# Comparing minibinder variants against FlgD

The target was the basal-body rod modification protein FlgD from Hyphomicrobiales.

Target sequence: MTSINALGGSTSAAAPAKSGGSTLDYSAFLQLLVAQMKTQDPTKPMDSAQYLGQLASFSQVEQSVSANAKLDRLLTSSALQIADAAVGRTVTSADGSVTGQVASVRITSEAPVATLTDGREITLGSGIRIA

Starting minibinder: SNIPLIWPHKNDDVRAHIRELEGALRETKKEMRDNFKDHLRRFSEAGNAPDASDDKGMKIDKEYQAKHLVLLKDKLKLENIIVLLKQILERRAS

The predicted pose of the binder on its target:
């Protein structure tokens, strides 16, 4: 009769969710839990709450990874829109010191970096001008 | 794996990048399936061994979890870029 609340942590009491970028498979999660219970030495019982806590913590890390990926998608979408607007056009750096036609753009974990037809690079951050 | 994205200005270059990324995604998904299968096998073998212990089970779990998270990050990054590149092609076609 162990209540789902007694399982603790951020583990949901709801039916296992299908993998959509977060927890892969609650059936697999339960298989791991059952396998762990079967491996317990009855003369040295392990605290099941400790194992459940570790599994719940792993689920929270998975959810954090998925949430960060959604943020990355939004940031990458912005970078791709800037890159698509810049390729083939003339860009001036924020301080005005570099101007040239964009041959390609490299998407990075920071601001995009344009490579000009003459080989120079401009970071496509705030203050750049696209003609 | 870390795949830098160079923004291609021609549609055929974008399609080639999508194909490359889809191949990498297939390989990552295969590794994730293999990692899970290997984990279930290792866990079952440890549970059936004469020296079974909770410590051994926890170590096997932690090894699985560490590799799974690396692969999950790779999978999600590849999926994000593929979706965005396909959306760019759709916008260019309209």
């Amino acid at each position: 009769m162990t209540s789902i609340n007694a399982l603790g942590g951020s583990t949901s009491a709801a039916a296992p969710a299908k993998s959509g970028g977060s927890t892969l498979d609650y059936s697999a999660f339960l298989q791991l839990l059952v396998a762990q219970m079967k491996t317990q030495d009855p003369t040295k019982p392990m605290d099941s709450a400790q194992y459940l806590g570790q599994l719940a913590s792993f689920s929270q890390v998975e959810q954090s990874v998925s949430a960060n990926a959604k943020l990355d998608r939004l940031l990458t979408s912005s970078a791709l829109q800037i890159a698509d607007a810049a390729v083939g056009r003339t860009v001036t750096s924020a301080d005005g010191s570099v101007t040239g036609q964009v041959a390609s753009v490299r998407i990075t974990s920071e601001a995009p970096v344009a490579t000009l037809t003459d080989g120079r690079e401009i970071t496509l951050g705030s203050g750049i001008r696209i003609a | 794996s870390n795949i830098p994205l160079i923004w291609p200005h021609k549609n055929d270059d974008v399609r080639a990048h999508i194909r490359e990324l889809e191949g990498a995604l297939r390989e990552t998904k295969k590794e994730m399936r293999d990692n899970f299968k290997d984990h279930l096998r290792r866990f079952s073998e440890a549970g059936n061994a004469p020296d079974a212990s909770d410590d051994k089970g926890m170590k096997i779990d932690k090894e699985y979890q560490a590799k799974h998270l690396v692969l999950l990050k790779d999978k999600l990054k590849l999926e994000n870029i593929i979706v965005l590149l396909k959306q760019i092609l759709e916008r260019r076609a309209s």

All structures and binding outcomes here were computed, and none were measured.

## 1. Leucine 5 to tyrosine

If leucine 5 was changed to tyrosine, the prediction went, binding would stay about the same. In this binder loop, leucine rested against the target's Ile107 and shared a backbone hydrogen bond with it. Tyrosine kept the bond but lost the packing, while binder Asn2 picked up contact with target Ser109. Backbone bonds need no particular side chain, which may explain the tolerance. The starting design remained the parent, the basis for the next mutant.

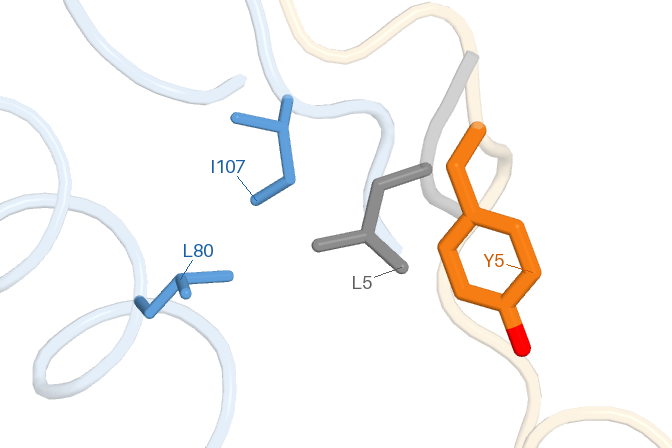
Leucine 5 (gray) to tyrosine (orange), with target Leu80 and Ile107 in blue. The close-ups each come from a single predicted structure, whose polar contacts are dashed; the text counts only contacts that most of the models share.

## 2. Leucine 84 to lysine

When leucine 84 to lysine was modeled, the complex was strongly destabilized. Leu84, on the binder's second helix, had nestled among the target's Arg73, Thr76, Ser77 and Leu80. The mutant could not be placed reliably on the target. A positive charge would probably be costly in this snug site, especially beside an arginine.

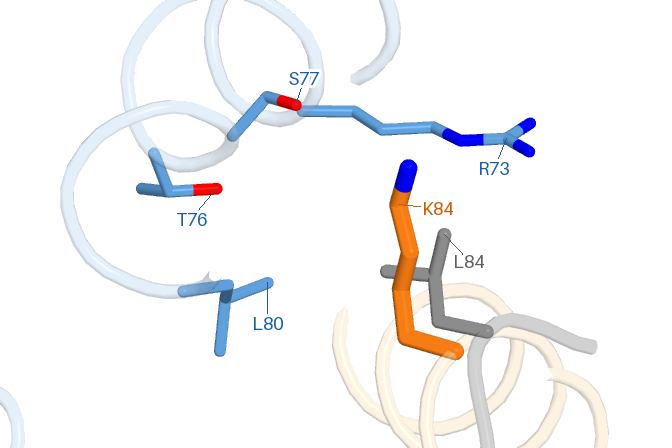
Leucine 84 to lysine, with target Arg73, Thr76, Ser77 and Leu80.

## 3. Leucine 76 to isoleucine

In silico, leucine 76 to isoleucine sharply lowered predicted affinity. Also on the second helix, Leu76 had lain against target Val65 and Ala69, and no dependable binding arrangement emerged for the mutant. Isoleucine is similarly hydrophobic but branches closer to the backbone, so the result suggested that shape mattered here.

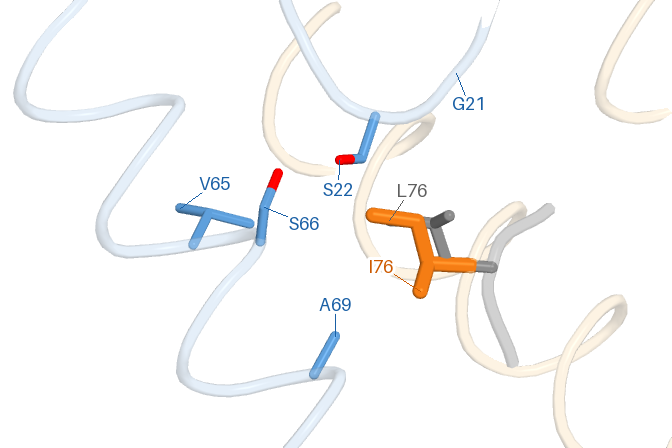
Leucine 76 to isoleucine, with target Val65, Ser66 and Ala69.

## 4. Leucine 69 to arginine

When leucine 69 to arginine was introduced into the parent, predicted binding was greatly weakened. This second-helix leucine had covered the target's Phe58 and Val61. With arginine, the binder's placement became uncertain, plausibly because a long, charged side chain suited that nonpolar patch poorly.

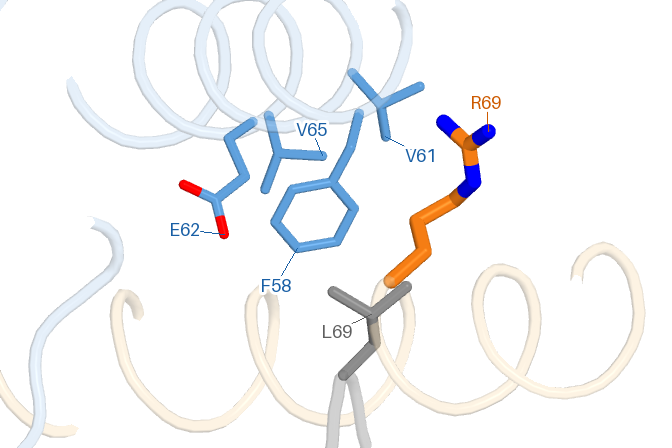
Leucine 69 to arginine, with target Phe58, Val61, Glu62 and Val65.

## 5. Valine 83 to glutamate

If valine 83 became glutamate, binding was expected to stay much as it was. Both side chains only grazed target Arg73 from the second helix, and no salt bridge formed despite the opposite charges. Elsewhere, binder Phe36 gained contact with target Leu24. The parent was retained.

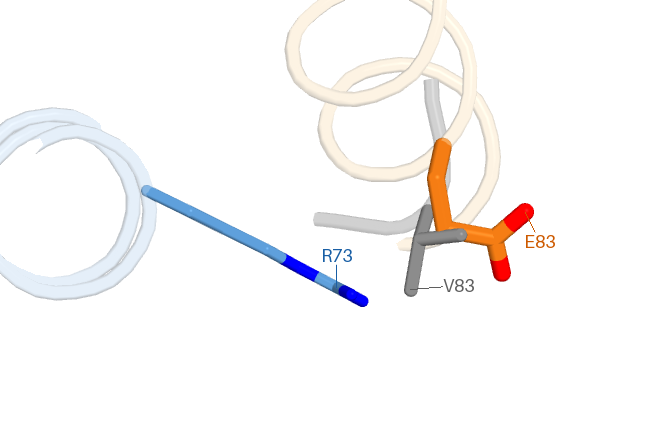
Valine 83 to glutamate, with target Arg73.

## 6. Glycine 47 to tyrosine

When glycine 47 to tyrosine was modeled, the stability of the complex was largely unaffected. Gly47, on the binder's first helix, had only brushed target Thr39. Tyrosine reached the target's Met37, Lys44 and Met46 and hydrogen-bonded to the Met37 backbone.

The binder also shifted: its Phe36 traded target Ala28 for Phe29, its Leu40 gained Phe29 too, and its Phe43 left target Gln36. Gains and losses may have canceled, and the mutation was not kept.

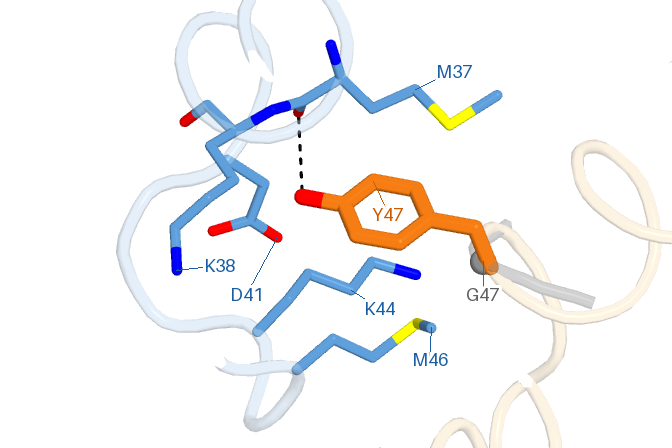
Glycine 47 to tyrosine, with the parent overlaid on the new pose and target Met37, Lys44 and Met46 shown.

## 7. Arginine 92 to methionine

Arginine 92 to methionine lowered computed affinity. Near the end of the second helix, Arg92 had formed a salt bridge with target Asp84, whereas the uncharged methionine found no lasting partner. Binder Ile88 gained contact with target Leu80, but that apparently did not make up for the lost charge pair.

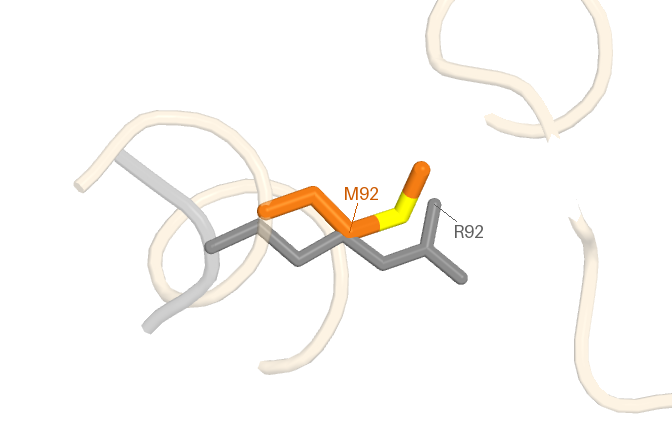
Arginine 92 to methionine, with the parent overlaid on the new pose and no target residue near enough to draw.

## 8. Isoleucine 81 to aspartate

When isoleucine 81 to aspartate was introduced into the parent, predicted binding was greatly improved. Local contacts did not explain why: this second-helix isoleucine had no consistent target contact, and aspartate only skimmed target Thr76.

The gains appeared near the binder's N-terminus, where Pro4 met target Arg106, and His9 touched target Gly88 and formed a backbone hydrogen bond with target Ala103. Aspartate may have indirectly changed how that segment settled. This mutant became the parent.

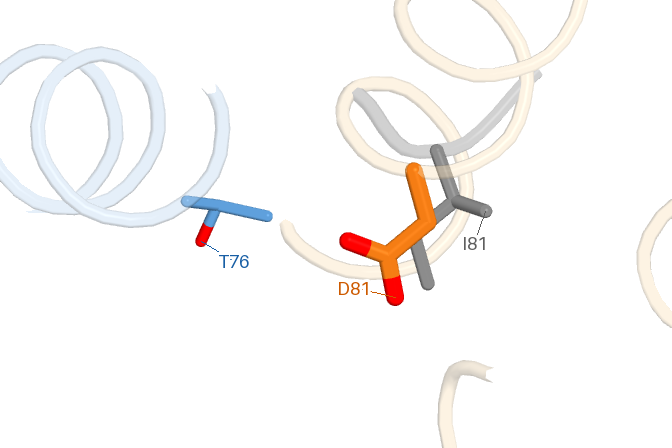
Isoleucine 81 to aspartate, with target Thr76.

## 9. Leucine 76 to glutamine

If leucine 76 was changed to glutamine, binding was predicted to weaken severely. In the current parent, leucine contacted target Val65, Ser66 and Ala69. Glutamine kept Ala69 and hydrogen-bonded to Ser66 but lost Val65, and binder Pro4 came away from target Arg106. Together with the isoleucine mutant, this suggested that the site needed both leucine's shape and its nonpolar surface.

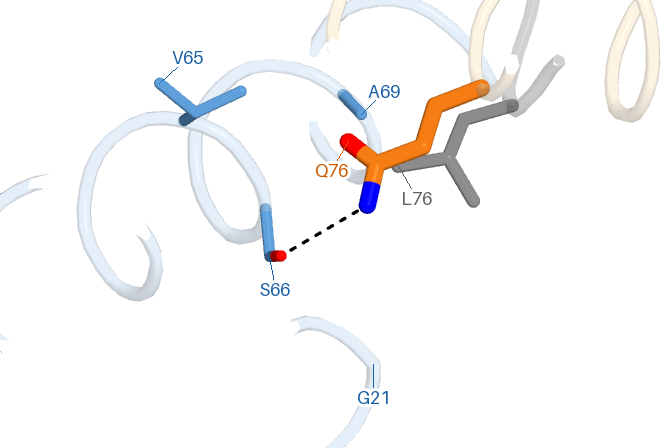
Leucine 76 to glutamine, with target Val65, Ser66 and Ala69.

## 10. Histidine 9 to threonine

When histidine 9 to threonine was modeled, the complex was destabilized. His9, in a loop beyond the binder's short strand, had touched target Val87 and Gly88 and bonded backbone to backbone with Ala103. Threonine retained only Val87.

Binder Pro4 and Leu5 also lost packing, although binder Ile3 gained target Leu80 and binder Trp7 gained target Val105. The shorter, branched side chain may have held the segment in a less favorable position.

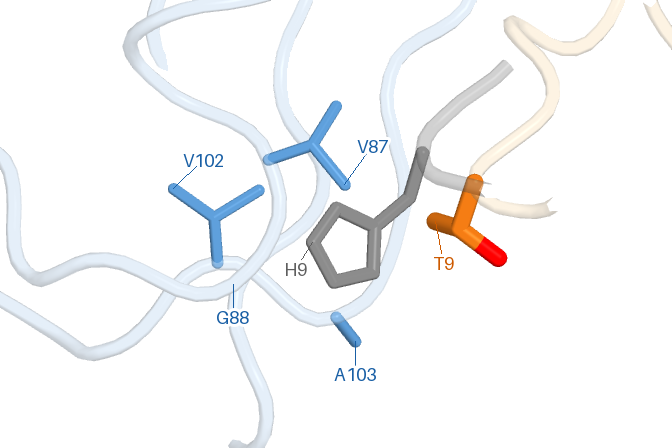
Histidine 9 to threonine, with target Val87, Gly88, Val102 and Ala103.

## 11. Lysine 75 to tyrosine

In silico, lysine 75 to tyrosine caused a large drop in predicted affinity. From the second helix, lysine had just reached target Gly21, while tyrosine leaned on Gly20. Binder Phe43 gained target Met46, but binder Pro4 lost target Arg106, and binder Leu5 lost its packing with target Leu80 and Ile107. Those distant losses may have contributed, though how the ring would cause them was unclear.

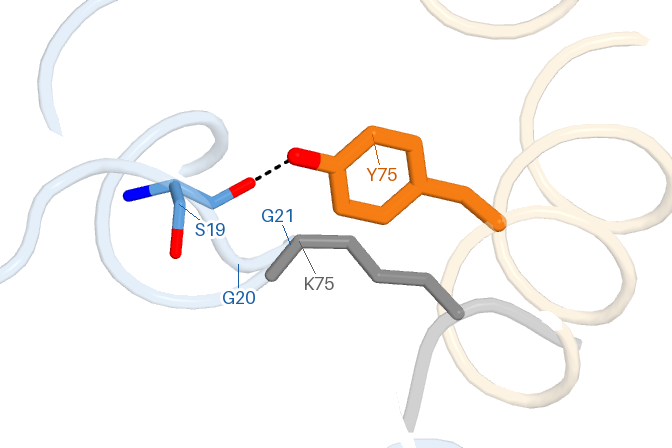
Lysine 75 to tyrosine, with target Ser19, Gly20 and Gly21.

## 12. Aspartate 61 to leucine

When aspartate 61 to leucine was introduced into the parent, predicted binding was improved. Asp61, on the second helix, had made only glancing contact with target Phe29, Tyr51 and Gln54. Leucine fitted against the target's Tyr26, Tyr51, Gln54 and Leu55. This largely aromatic and aliphatic site probably preferred a hydrocarbon side chain to a carboxylate, which is costly to shield from water.

Binder Leu40 also gained target Phe29, and binder Asp54 added hydrogen bonds with target Tyr51 and the Asp47 backbone. The mutant, carrying both Asp81 and Leu61, became the parent.

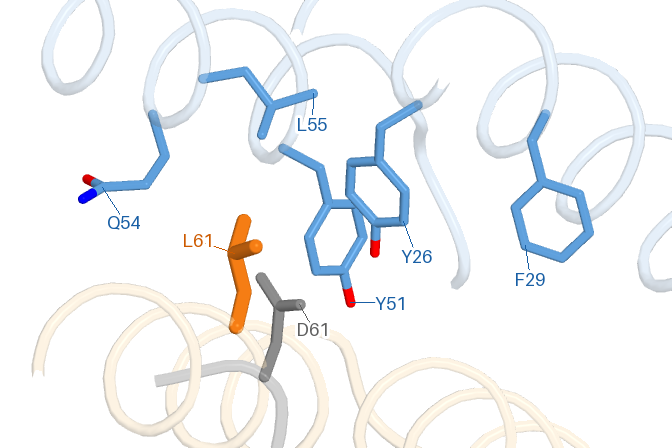
Aspartate 61 to leucine, with target Tyr26, Phe29, Tyr51, Gln54 and Leu55.

## 13. Glycine 47 to methionine

If glycine 47 became methionine, binding was expected to remain about the same. Glycine now lay at the fringe of target Met37 and Lys44. Methionine settled against target Gln36 and Met46, while the backbone of binder Asp54 lost its hydrogen bond to target Tyr51. As with tyrosine here, added contact brought no clear benefit, and the parent stayed.

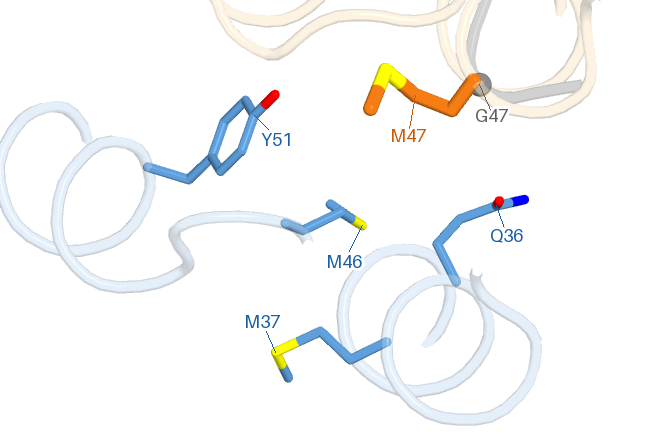
Glycine 47 to methionine, with target Gln36, Met37, Met46 and Tyr51.

## 14. Alanine 52 to tryptophan

When alanine 52 to tryptophan was modeled, the complex became less stable. In the loop between the binder's helices, alanine had lightly touched target Lys44 and Pro45. Tryptophan lay against target Met37 and Tyr51, and binder Ala49 gained target Gln40.

However, binder Asp54 lost its contact with target Met46 and its bond to the Asp47 backbone, and binder Pro4 left target Arg106. Accommodating the rigid ring may have cost more than it returned.

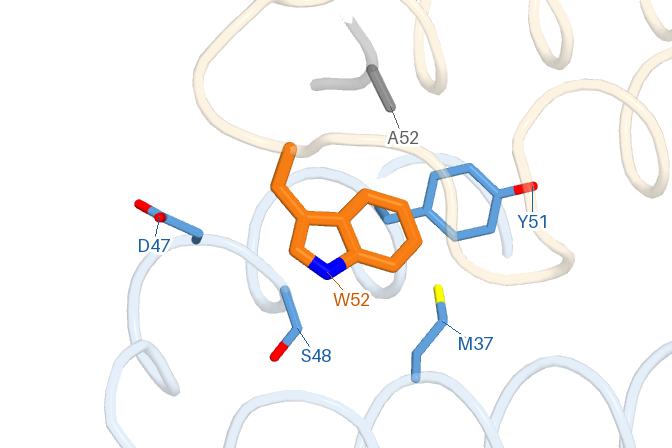
Alanine 52 to tryptophan, with the parent overlaid on the new pose and target Met37, Asp47, Ser48 and Tyr51 shown.

## 15. Alanine 52 to arginine

Alanine 52 to arginine hardly altered computed affinity. In place of alanine's faint contacts, arginine rested on target Gln40, and binder Phe36 gained target Asp25. Unlike tryptophan, it spared the contacts of binder Asp54, perhaps because a flexible side chain was easier to accommodate. It was not carried forward.

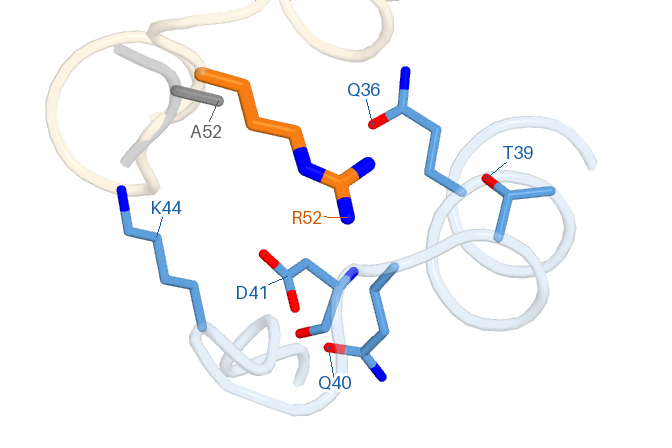
Alanine 52 to arginine, with target Gln36, Thr39, Gln40, Asp41 and Lys44.

## 16. Leucine 5 to tryptophan

When leucine 5 to tryptophan was introduced into the parent, predicted binding was weakened. Tryptophan preserved leucine's contacts with target Leu80 and Ile107, including the backbone bond. Binder Pro8 gained target Val87 and Ser104, and binder Arg91 gained target Gln81.

Yet binder His9 lost its hold on target Val87, Gly88 and Ala103, suggesting that the larger ring had shifted the segment. Tyrosine had been tolerated here, but in a parent whose His9 lacked the Gly88 and Ala103 contacts.

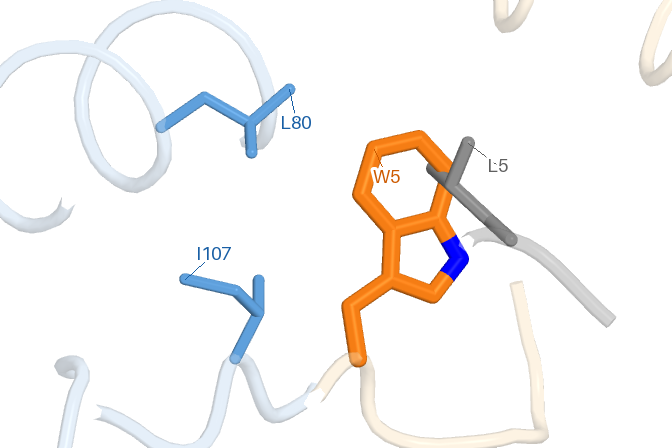
Leucine 5 to tryptophan, with the parent overlaid on the new pose and target Leu80 and Ile107 shown.

## 17. Glutamine 65 to tyrosine

If glutamine 65 was changed to tyrosine, binding was predicted to weaken. On the second helix, Gln65 had hydrogen-bonded to target Gln54 while lying against Phe58. Tyrosine contacted target Phe58 and Glu62 and bonded to the Phe58 backbone instead.

Binder Met58 and Leu61 gained interactions, but binder Leu40 lost target Phe29, and binder Asp54 lost packing and a hydrogen bond with target Tyr51. The slimmer glutamine seemed to fit this network better.

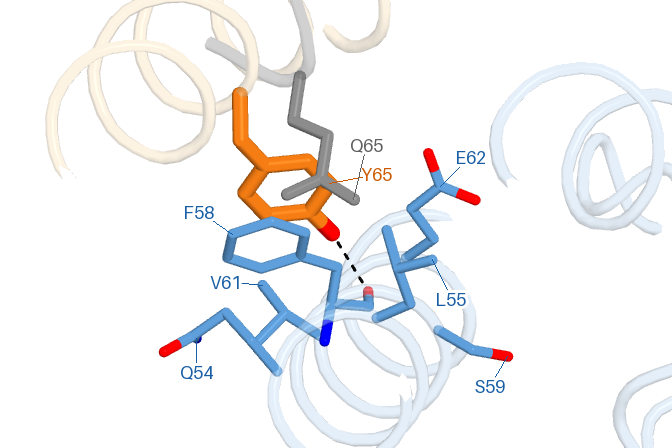
Glutamine 65 to tyrosine, with target Gln54, Phe58 and Glu62.

## The best-ranked design

The best variant was mutant 12, which combined isoleucine 81 to aspartate with aspartate 61 to leucine. It ranked far above the start, and its interface was predicted with confidence.

Final sequence: SNIPLIWPHKNDDVRAHIRELEGALRETKKEMRDNFKDHLRRFSEAGNAPDASDDKGMKILKEYQAKHLVLLKDKLKLENDIVLLKQILERRAS

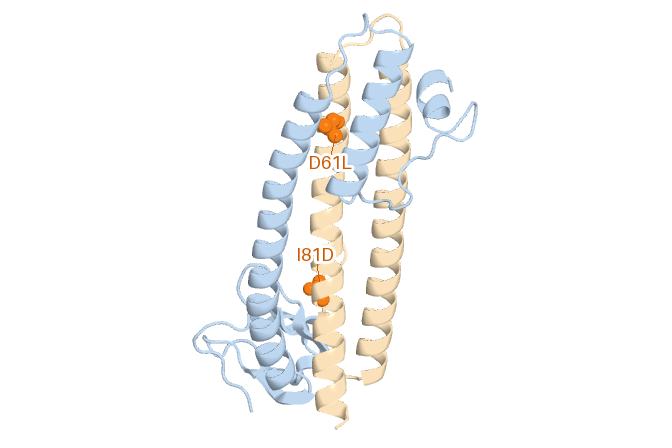
The final complex, with the target in pale blue, the binder in pale orange and its Leu61 and Asp81 side chains as orange spheres.

## What FlgD wants from a binder

The predictions favored a row of leucines along the binder's second helix: Leu61 against target Tyr26, Tyr51 and Leu55, Leu69 against target Phe58 and Val61, Leu76 against target Val65 and Ala69, and Leu84 between target Arg73 and Leu80. Polar side chains were favored where they had specific partners, as binder Gln65 did in target Gln54 and binder Arg92 did in target Asp84. At binder position 81, aspartate was much preferred to isoleucine, apparently for indirect reasons.

The binder's N-terminal segment supplied another anchor, with Leu5, Trp7 and His9 bonding through their backbones to target Ile107, Val105 and Ala103, respectively. Leucine at 5 and histidine at 9 kept this arrangement intact. Trp7 and the first helix's Phe36, Leu40 and Phe43 added hydrophobic contact, though none was varied.

The predictions argued against positive charge at binder positions 69 and 84, against even a conservative swap at 76, and against tryptophan at 5 or 52 and tyrosine at 65 or 75. Positions 47 and 83 tolerated the changes tried without benefiting. Overall, the models favored filling a nonpolar site while preserving the surrounding hydrogen bonds, and extra contact alone was a poor guide to predicted affinity.